Engineer: The target is a DUF1127 domain-containing protein from Rhodobacter.

Target sequence: MTFATTLSLPRLPSMDSFARKIAQWREAWELHRKYLTLLDELQSMSNRDWDDIGQSRLNAHEIARQTIYGR

Starting nanobody, numbered sequentially along the chain: QVQLVESGGGLVQAEGSLRLSCLVSGDTSGTIGMGWYRQAPGKQREFVARIMVGGATTYADSVRGRFTISKDNSKKTLYLQMGSLQPEDTAVYYCRLWTGKSYWGQGTQVTVSS

Backbone model:
Amino acid sequence: MTFATTLSLPRLPSMDSFARKIAQWREAWELHRKYLTLLDELQSMSNRDWDDIGQSRLNAHEIARQTIYGR
Amino acid sequence: QVQLVESGGGLVQAEGSLRLSCLVSGDTSGTIGMGWYRQAPGKQREFVARIMVGGATTYADSVRGRFTISKDNSKKTLYLQMGSLQPEDTAVYYCRLWTGKSYWGQGTQVTVSS
Repeated sequence: MTFATTLSLPRLPSMDSFARKIAQWREAWELHRKYLTLLDELQSMSNRDWDDIGQSRLNAHEIARQTIYGR
Repeated sequence: QVQLVESGGGLVQAEGSLRLSCLVSGDTSGTIGMGWYRQAPGKQREFVARIMVGGATTYADSVRGRFTISKDNSKKTLYLQMGSLQPEDTAVYYCRLWTGKSYWGQGTQVTVSS
């Protein structure tokens, strides 16, 4: 007869949910920071640089969004 | 920083086919597009093909219908499939990547013999 005490403690829903929300906020913040950085770089490009990629400076926000977020 | 390494160049006979690869390493999260350029001896570097975020492709008139650009994001690799090769396609082929800056590979030699 084994007197086992190796029980898995039940997961506390509020603790797990809080940890997931924090991780989601950090991930979203990191993506937004990358978006702002890329956008700044694109808007700093010369007109020749824009011609090189066959795009308009007017599309900078869309290009940055597609690049970082995939939409 | 981003590094680009081309491979797949070599000697091929006219009407032959060749596939170039460009392996991308480093932080690629800001990549807005990639492309291929070539430079024949004594000539200026010229545009060959480009693929932008979202998948739009553009080709130089001299290669349209013969070359196909594609990418595999899981392998971080850009490809150029070259068909119906002619001696005029002989050049060093360069991979290029755009962020808000431009990065170039070292180039790979393609030689098409008659």

Analyst: Every structure and effect on binding here is computed rather than measured, and reflects how a structure prediction model judges the interface.

Engineer: The first round changes the binder's Ser29 to Tyr in CDR1 and Arg50 to Leu in CDR2. What happens?

Analyst: Predicted affinity falls sharply. Originally, Ser29 grazes the target's Lys34, Thr67 and Ile68, while Arg50 hydrogen-bonds to the backbone of the target's Asp52 and Ile53 and rests against Ile53. Leucine cannot make those bonds, but the variant has no reliable pose, and neither change can be blamed alone. The start remains the working design.

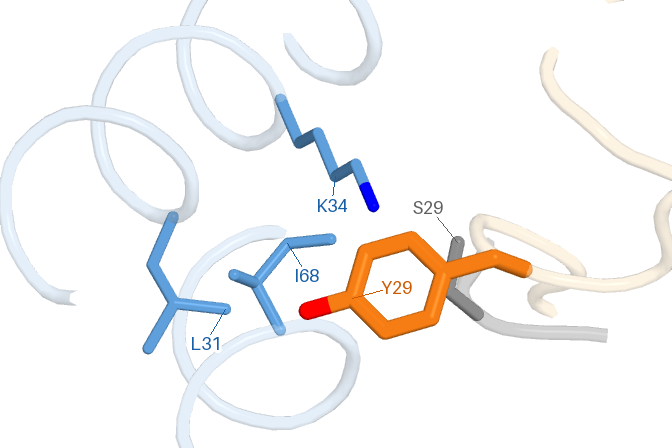
Ser29 to Tyr near the target's Leu31, Lys34 and Ile68, with the old side chain gray, the new one orange and target residues blue. These views use one predicted model apiece and draw its polar contacts as dashes; some don't hold up in repeat predictions, and the text doesn't count them.

Engineer: What about Ile32 to His in CDR1, with Arg96 to Lys in CDR3?

Analyst: That pair is predicted to be very harmful. Ile32 sits against a largely hydrophobic patch formed by the target's Leu38, Leu42, Ile63 and Thr67, and Arg96 makes a salt bridge with its Asp52. A polar histidine may suit that patch poorly, and lysine may miss the bridge. No dependable pose emerges to tell.

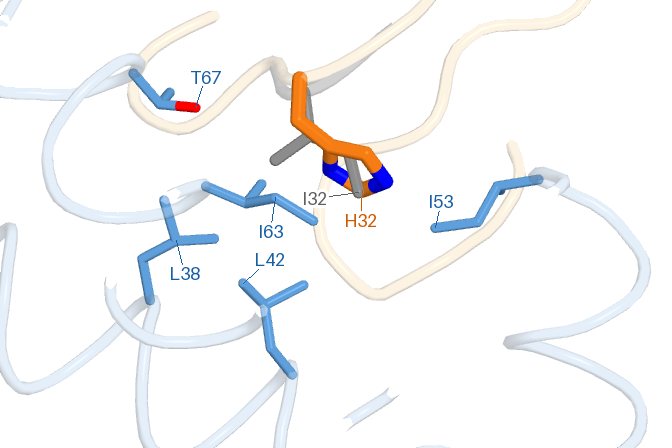
Ile32 to His, overlaid on the earlier pose, with the target's Leu38, Leu42, Ile53, Ile63 and Thr67.

Engineer: And Ser29 to Gln, together with Gly100 to Ala in CDR3?

Analyst: Computed binding goes down. Both original residues only brush the target, Gly100 at its Glu41, Leu42 and Met45. Either larger side chain could crowd the interface, but the variant's placement is too uncertain to say which.

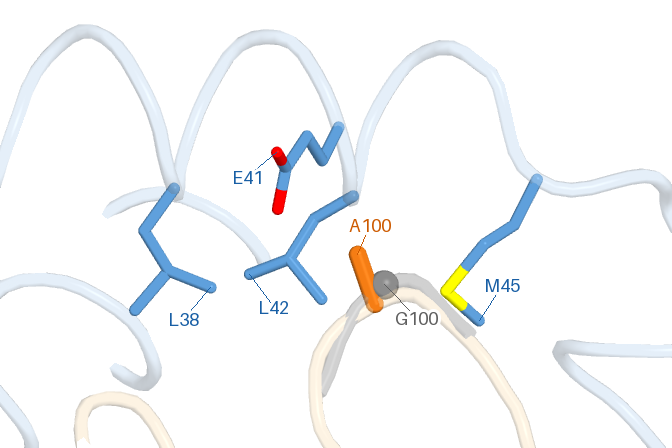
Gly100 to Ala beside the target's Leu38, Glu41, Leu42 and Met45.

Engineer: How does Met52 to Leu, in CDR2, fare by itself?

Analyst: It is predicted to weaken binding. Met52 lies against the target's Ile53, and with leucine the complex is no longer modelled with confidence. Both are hydrophobic, so shape probably matters: methionine is slender and flexible, whereas leucine is branched and reaches less far.

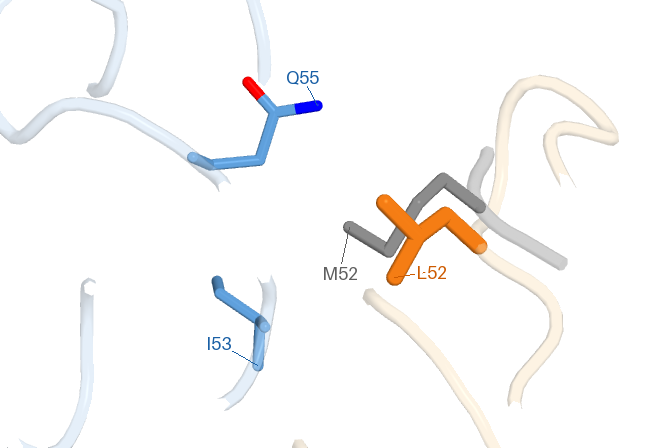
Met52 to Leu with the target's Ile53 and Gln55.

Engineer: Suppose we change Met52 to Trp and Arg96 to Glu.

Analyst: Predicted affinity is far lower. Glutamate puts a negative charge where arginine pairs with the target's negative Asp52, and tryptophan puts a rigid double ring where methionine meets the target's Ile53. Repulsion and crowding are both plausible, though no trustworthy pose confirms either.

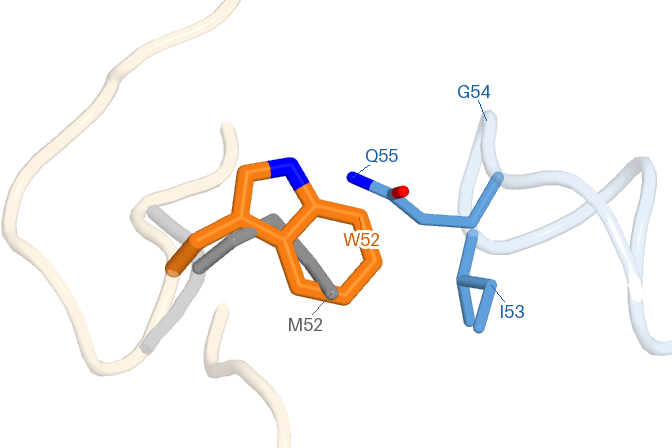
Met52 to Trp, overlaid on the earlier pose, with the target's Ile53, Gly54 and Gln55.

Engineer: What does Arg96 to Lys do alone?

Analyst: It is predicted to be harmful, so the start is still the working design. Lysine keeps the positive charge but gives no settled pose. The bridge to the target's Asp52 seems to need arginine's longer reach or its flat guanidinium group, which can offer a carboxylate two hydrogen bonds.

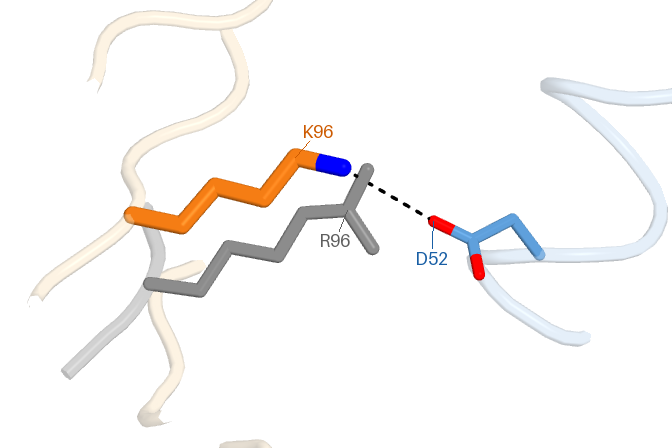
Arg96 to Lys with the target's Asp52.

Engineer: This round has Gly30 to Asn and Gly33 to Ala, both in CDR1. What is the effect?

Analyst: Predicted affinity rises, and this becomes the working design. Asn30 skims the target's Leu38 and Thr67, as the glycine did. Ala33 adds a faint contact with the target's Ile53, and the binder's Met52 shifts from that residue to the target's Gln55. These small differences hardly explain the gain. Replacing flexible glycines may steady the loop, but the credit belongs to the pair.

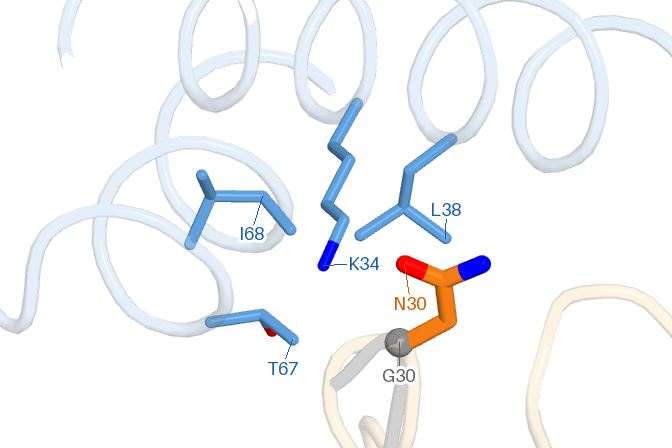
Gly30 to Asn with the target's Lys34, Leu38, Thr67 and Ile68.

Engineer: On that background, what about Ser29 to Val and Arg96 to Phe?

Analyst: Computed binding drops steeply, and the pose becomes uncertain. Phenylalanine has no charge to pair with the target's Asp52, a likely cause given that even lysine falls short. Valine replaces a serine with only glancing contacts, and its share is unknown.

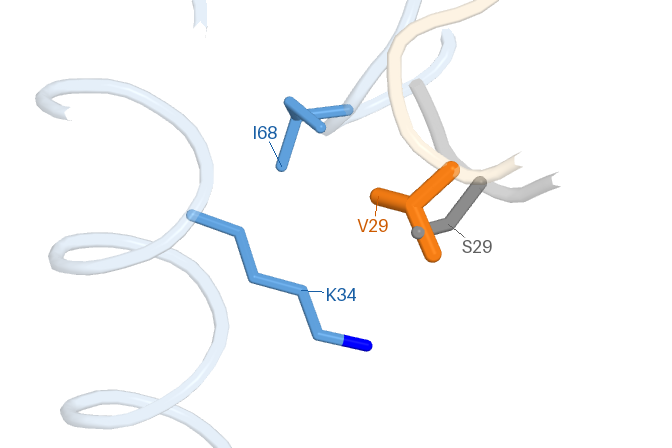
Ser29 to Val, overlaid on the earlier pose, with the target's Lys34 and Ile68.

Engineer: And Arg50 to Leu as a single change?

Analyst: Predicted affinity is lower, so it is not kept. Leu50 still lies against the target's Ile53, but the hydrogen bonds to the backbone of Asp52 and Ile53 are gone. The binder's Arg96 gains a salt bridge with the target's Asp49, apparently not enough to compensate in this design.

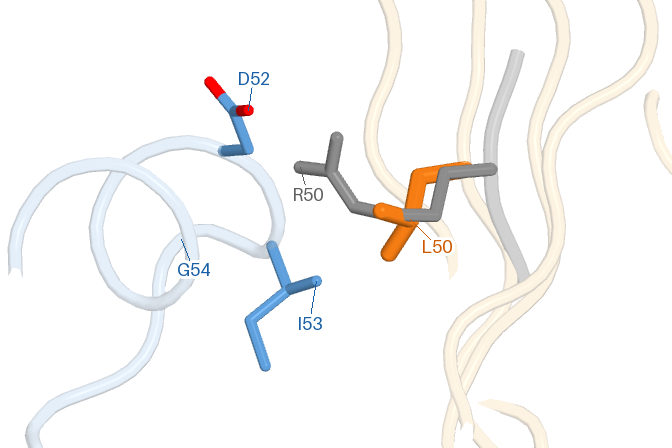
Arg50 to Leu with the target's Asp52, Ile53 and Gly54.

Engineer: In CDR3, what comes of Thr99 to Leu with Gly100 to Arg?

Analyst: Together they are predicted to weaken binding greatly. Thr99 lightly touches the target's Leu38, Glu41 and Leu42, next to where Gly100 passes. Arginine could in principle pair with Glu41, but no convincing pose appears. The loop may lack room for one or both larger residues.

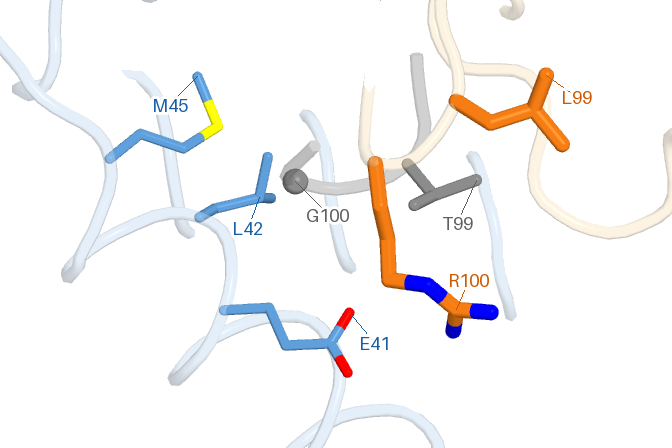
Thr99 to Leu and Gly100 to Arg with the target's Glu41, Leu42 and Met45.

Engineer: What about the binder's Val53 to Ile, in CDR2?

Analyst: Computed binding goes down. In the working design, valine nestles against the target's helical Gln66 and Thr67, whereas isoleucine only grazes Thr67. One extra carbon yields less contact, which suggests a snug site sized for valine.

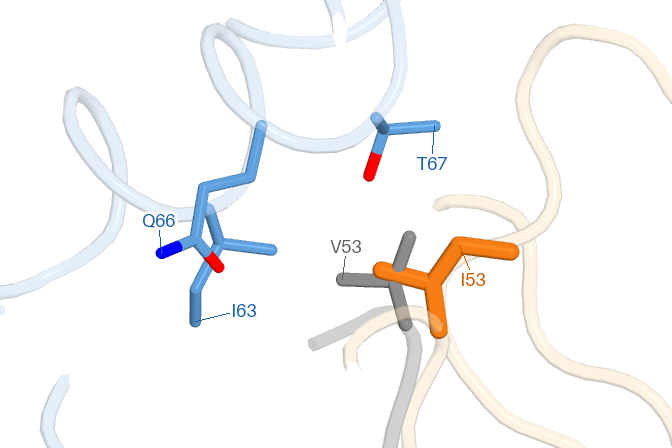
The binder's Val53 to Ile with the target's Ile63, Gln66 and Thr67.

Engineer: Now Thr28 to Ser in CDR1, combined with Arg50 to Leu?

Analyst: The combination is predicted to strengthen binding, and both changes enter the working design. Leu50 again gives up the backbone hydrogen bonds and keeps its contact with the target's Ile53. Since the leucine alone lowers predicted affinity on the same background, Ser28 makes the difference. Neither threonine nor serine there has a steady target contact, so the contacts don't explain it. An effect on loop shape is possible.

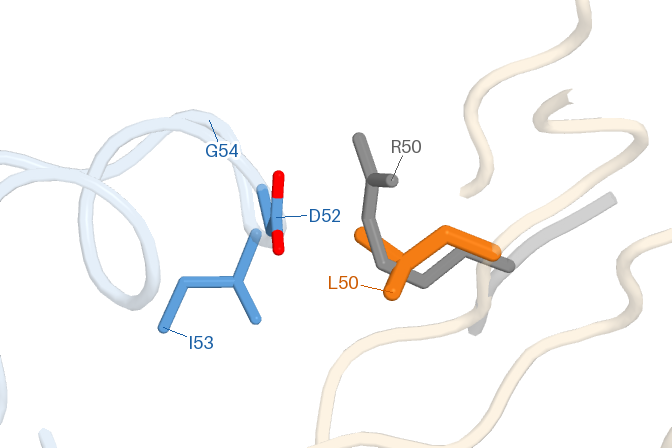
Arg50 to Leu with the target's Asp52, Ile53 and Gly54.

Engineer: From there, how does Leu50 to Gln do?

Analyst: Predicted affinity falls a long way, with no reliable pose. Leucine offers a nonpolar surface to the target's Ile53, and arginine's long stem can do likewise. Glutamine may put its polar amide against that isoleucine without reaching the backbone as arginine does.

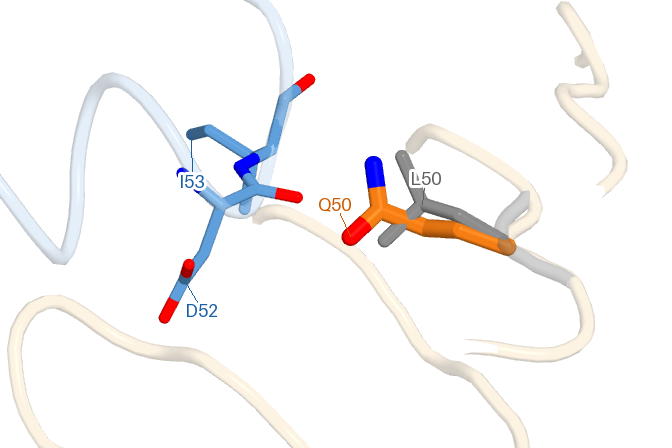
Leu50 to Gln, overlaid on the earlier pose, with the target's Asp52 and Ile53.

Engineer: What about Gly100 to Gln alone?

Analyst: It is predicted to be very harmful. Glycine just skirts the target's Glu41, Leu42 and Met45, and with glutamine the binder has no clear placement. A light contact evidently need not mean spare room.

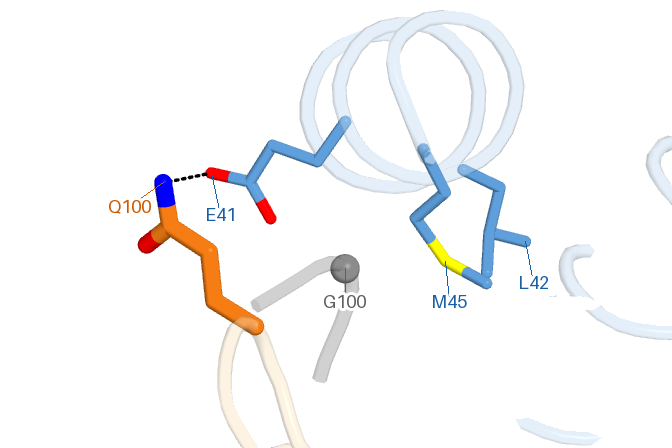
Gly100 to Gln with the target's Glu41, Leu42 and Met45.

Engineer: And Gly100 to Trp?

Analyst: Again, computed binding is far lower and the pose uncertain. The target's Leu42 and Met45 might seem good partners for an aromatic ring, yet polar and aromatic replacements fare alike. The position probably needs glycine's small size or the backbone angles it allows.

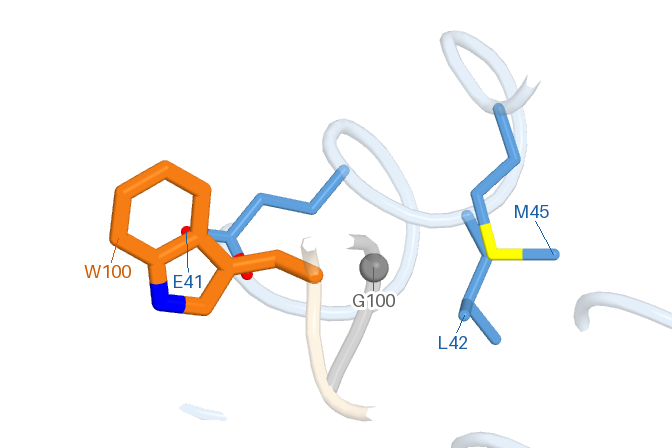
Gly100 to Trp, overlaid on the earlier pose, with the target's Glu41, Leu42 and Met45.

Engineer: This round changes the binder's Met52 to Phe and Gly54 to Leu, both in CDR2. What follows?

Analyst: Predicted affinity drops heavily. Met52 by now fits against the target's Ile53, Gln55 and Ile63, while the binder's Gly54 brushes the target's Gln66. A stiff ring may not follow methionine's path, and leucine may crowd Gln66 or strain the turn. No dependable pose results, and the two effects cannot be separated.

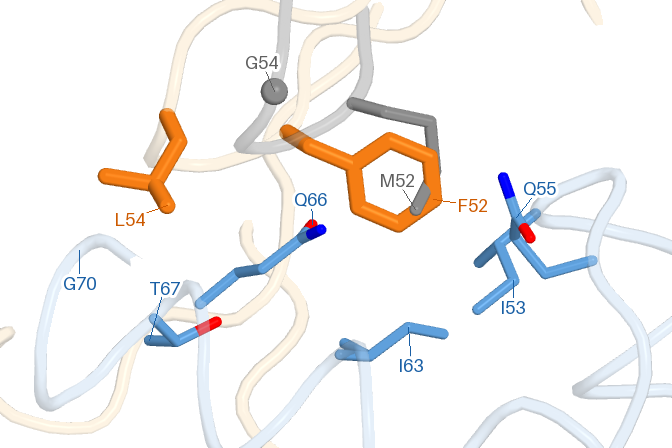
The binder's Met52 to Phe and Gly54 to Leu with the target's Ile53, Gln55, Ile63, Gln66, Thr67 and Gly70.

Engineer: What about Ser29 to Ile with Leu50 to Phe?

Analyst: The pair is predicted to weaken binding severely. Ser29 has only slight contact with the target's Thr67 and Ile68, and Leu50 rests on its Ile53. Both replacements are hydrophobic, but the variant cannot be placed with confidence. The ring may be too broad, or the branched isoleucine awkward in its loop.

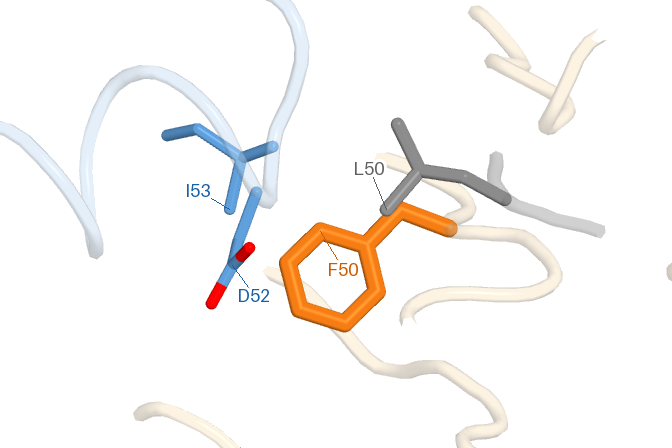
Leu50 to Phe with the target's Asp52 and Ile53.

Engineer: And Ser29 to Tyr by itself?

Analyst: This is predicted to be helpful, and it joins the working design. Where serine only grazes the target, tyrosine settles against its Lys34 and Ile68. The ring probably reaches far enough to cover the lysine's hydrocarbon stem and the isoleucine, linking two helices. The first round has the same tyrosine and Leu50 without Ser28, Asn30 and Ala33, so the surrounding loop appears to matter.

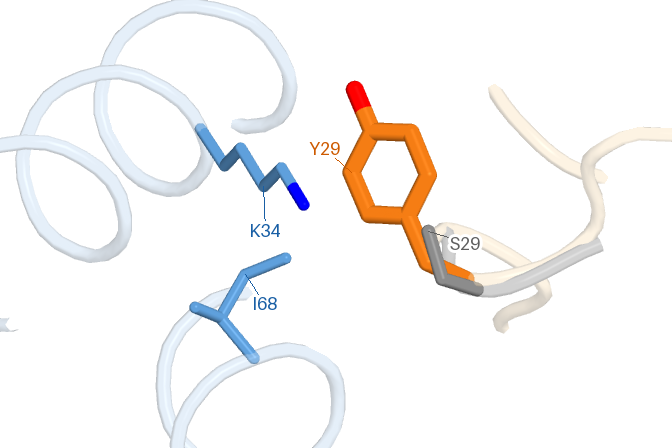
Ser29 to Tyr with the target's Lys34 and Ile68.

Engineer: What happens with Tyr29 to Arg and Met52 to Val?

Analyst: Computed binding goes down sharply, so the working design stays as it is. Arginine swaps the ring for a positive charge near the target's Lys34, and valine is probably too short to span the target's Ile53, Gln55 and Ile63. With no credible pose, either or both could be responsible.

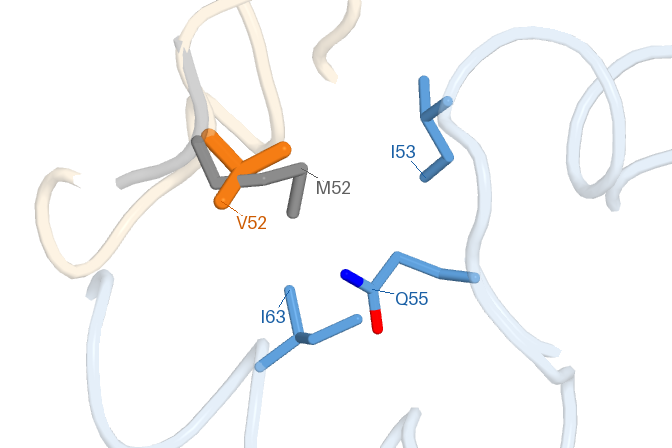
Met52 to Val, overlaid on the earlier pose, with the target's Ile53, Gln55 and Ile63.

Engineer: Which design comes out best overall?

Analyst: The one carrying Thr28 to Ser, Ser29 to Tyr, Gly30 to Asn, Gly33 to Ala and Arg50 to Leu. Its predicted affinity is far higher than the start's, and its interface is modelled with confidence.

Final sequence: QVQLVESGGGLVQAEGSLRLSCLVSGDSYNTIAMGWYRQAPGKQREFVALIMVGGATTYADSVRGRFTISKDNSKKTLYLQMGSLQPEDTAVYYCRLWTGKSYWGQGTQVTVSS

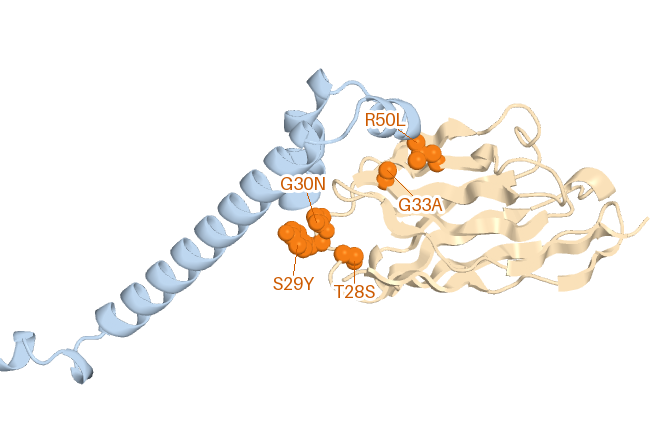
The whole final complex, with the target pale blue, the binder pale orange and side chains that differ from the start as orange spheres.

Engineer: So what does this target want from a binder?

Analyst: The predictions favor closely fitted nonpolar contacts plus a salt bridge from the binder's Arg96 to the target's Asp52. In CDR1, aromatic Tyr29 covers the target's Lys34 and Ile68, Asn30 meets its Leu38, and aliphatic Ile32 fills the patch of Leu38, Leu42, Ile63 and Thr67. The target's Ile53 is a hub for the binder's Leu50, Met52 and Trp98, though Trp98 is never varied. Position 52 seems to need methionine's flexible reach, and position 53 compact valine against the target's Gln66 and Thr67. Leu50 is favored only in company with Ser28, on a loop already carrying Asn30 and Ala33.

The predictions argue against replacing Arg96, even with lysine, adding a side chain at Gly100, putting glutamine at position 50, or exchanging Met52 or Val53 for a similar hydrophobic residue. Changes that fare poorly only in pairs, such as Ile32 to His, remain less certain.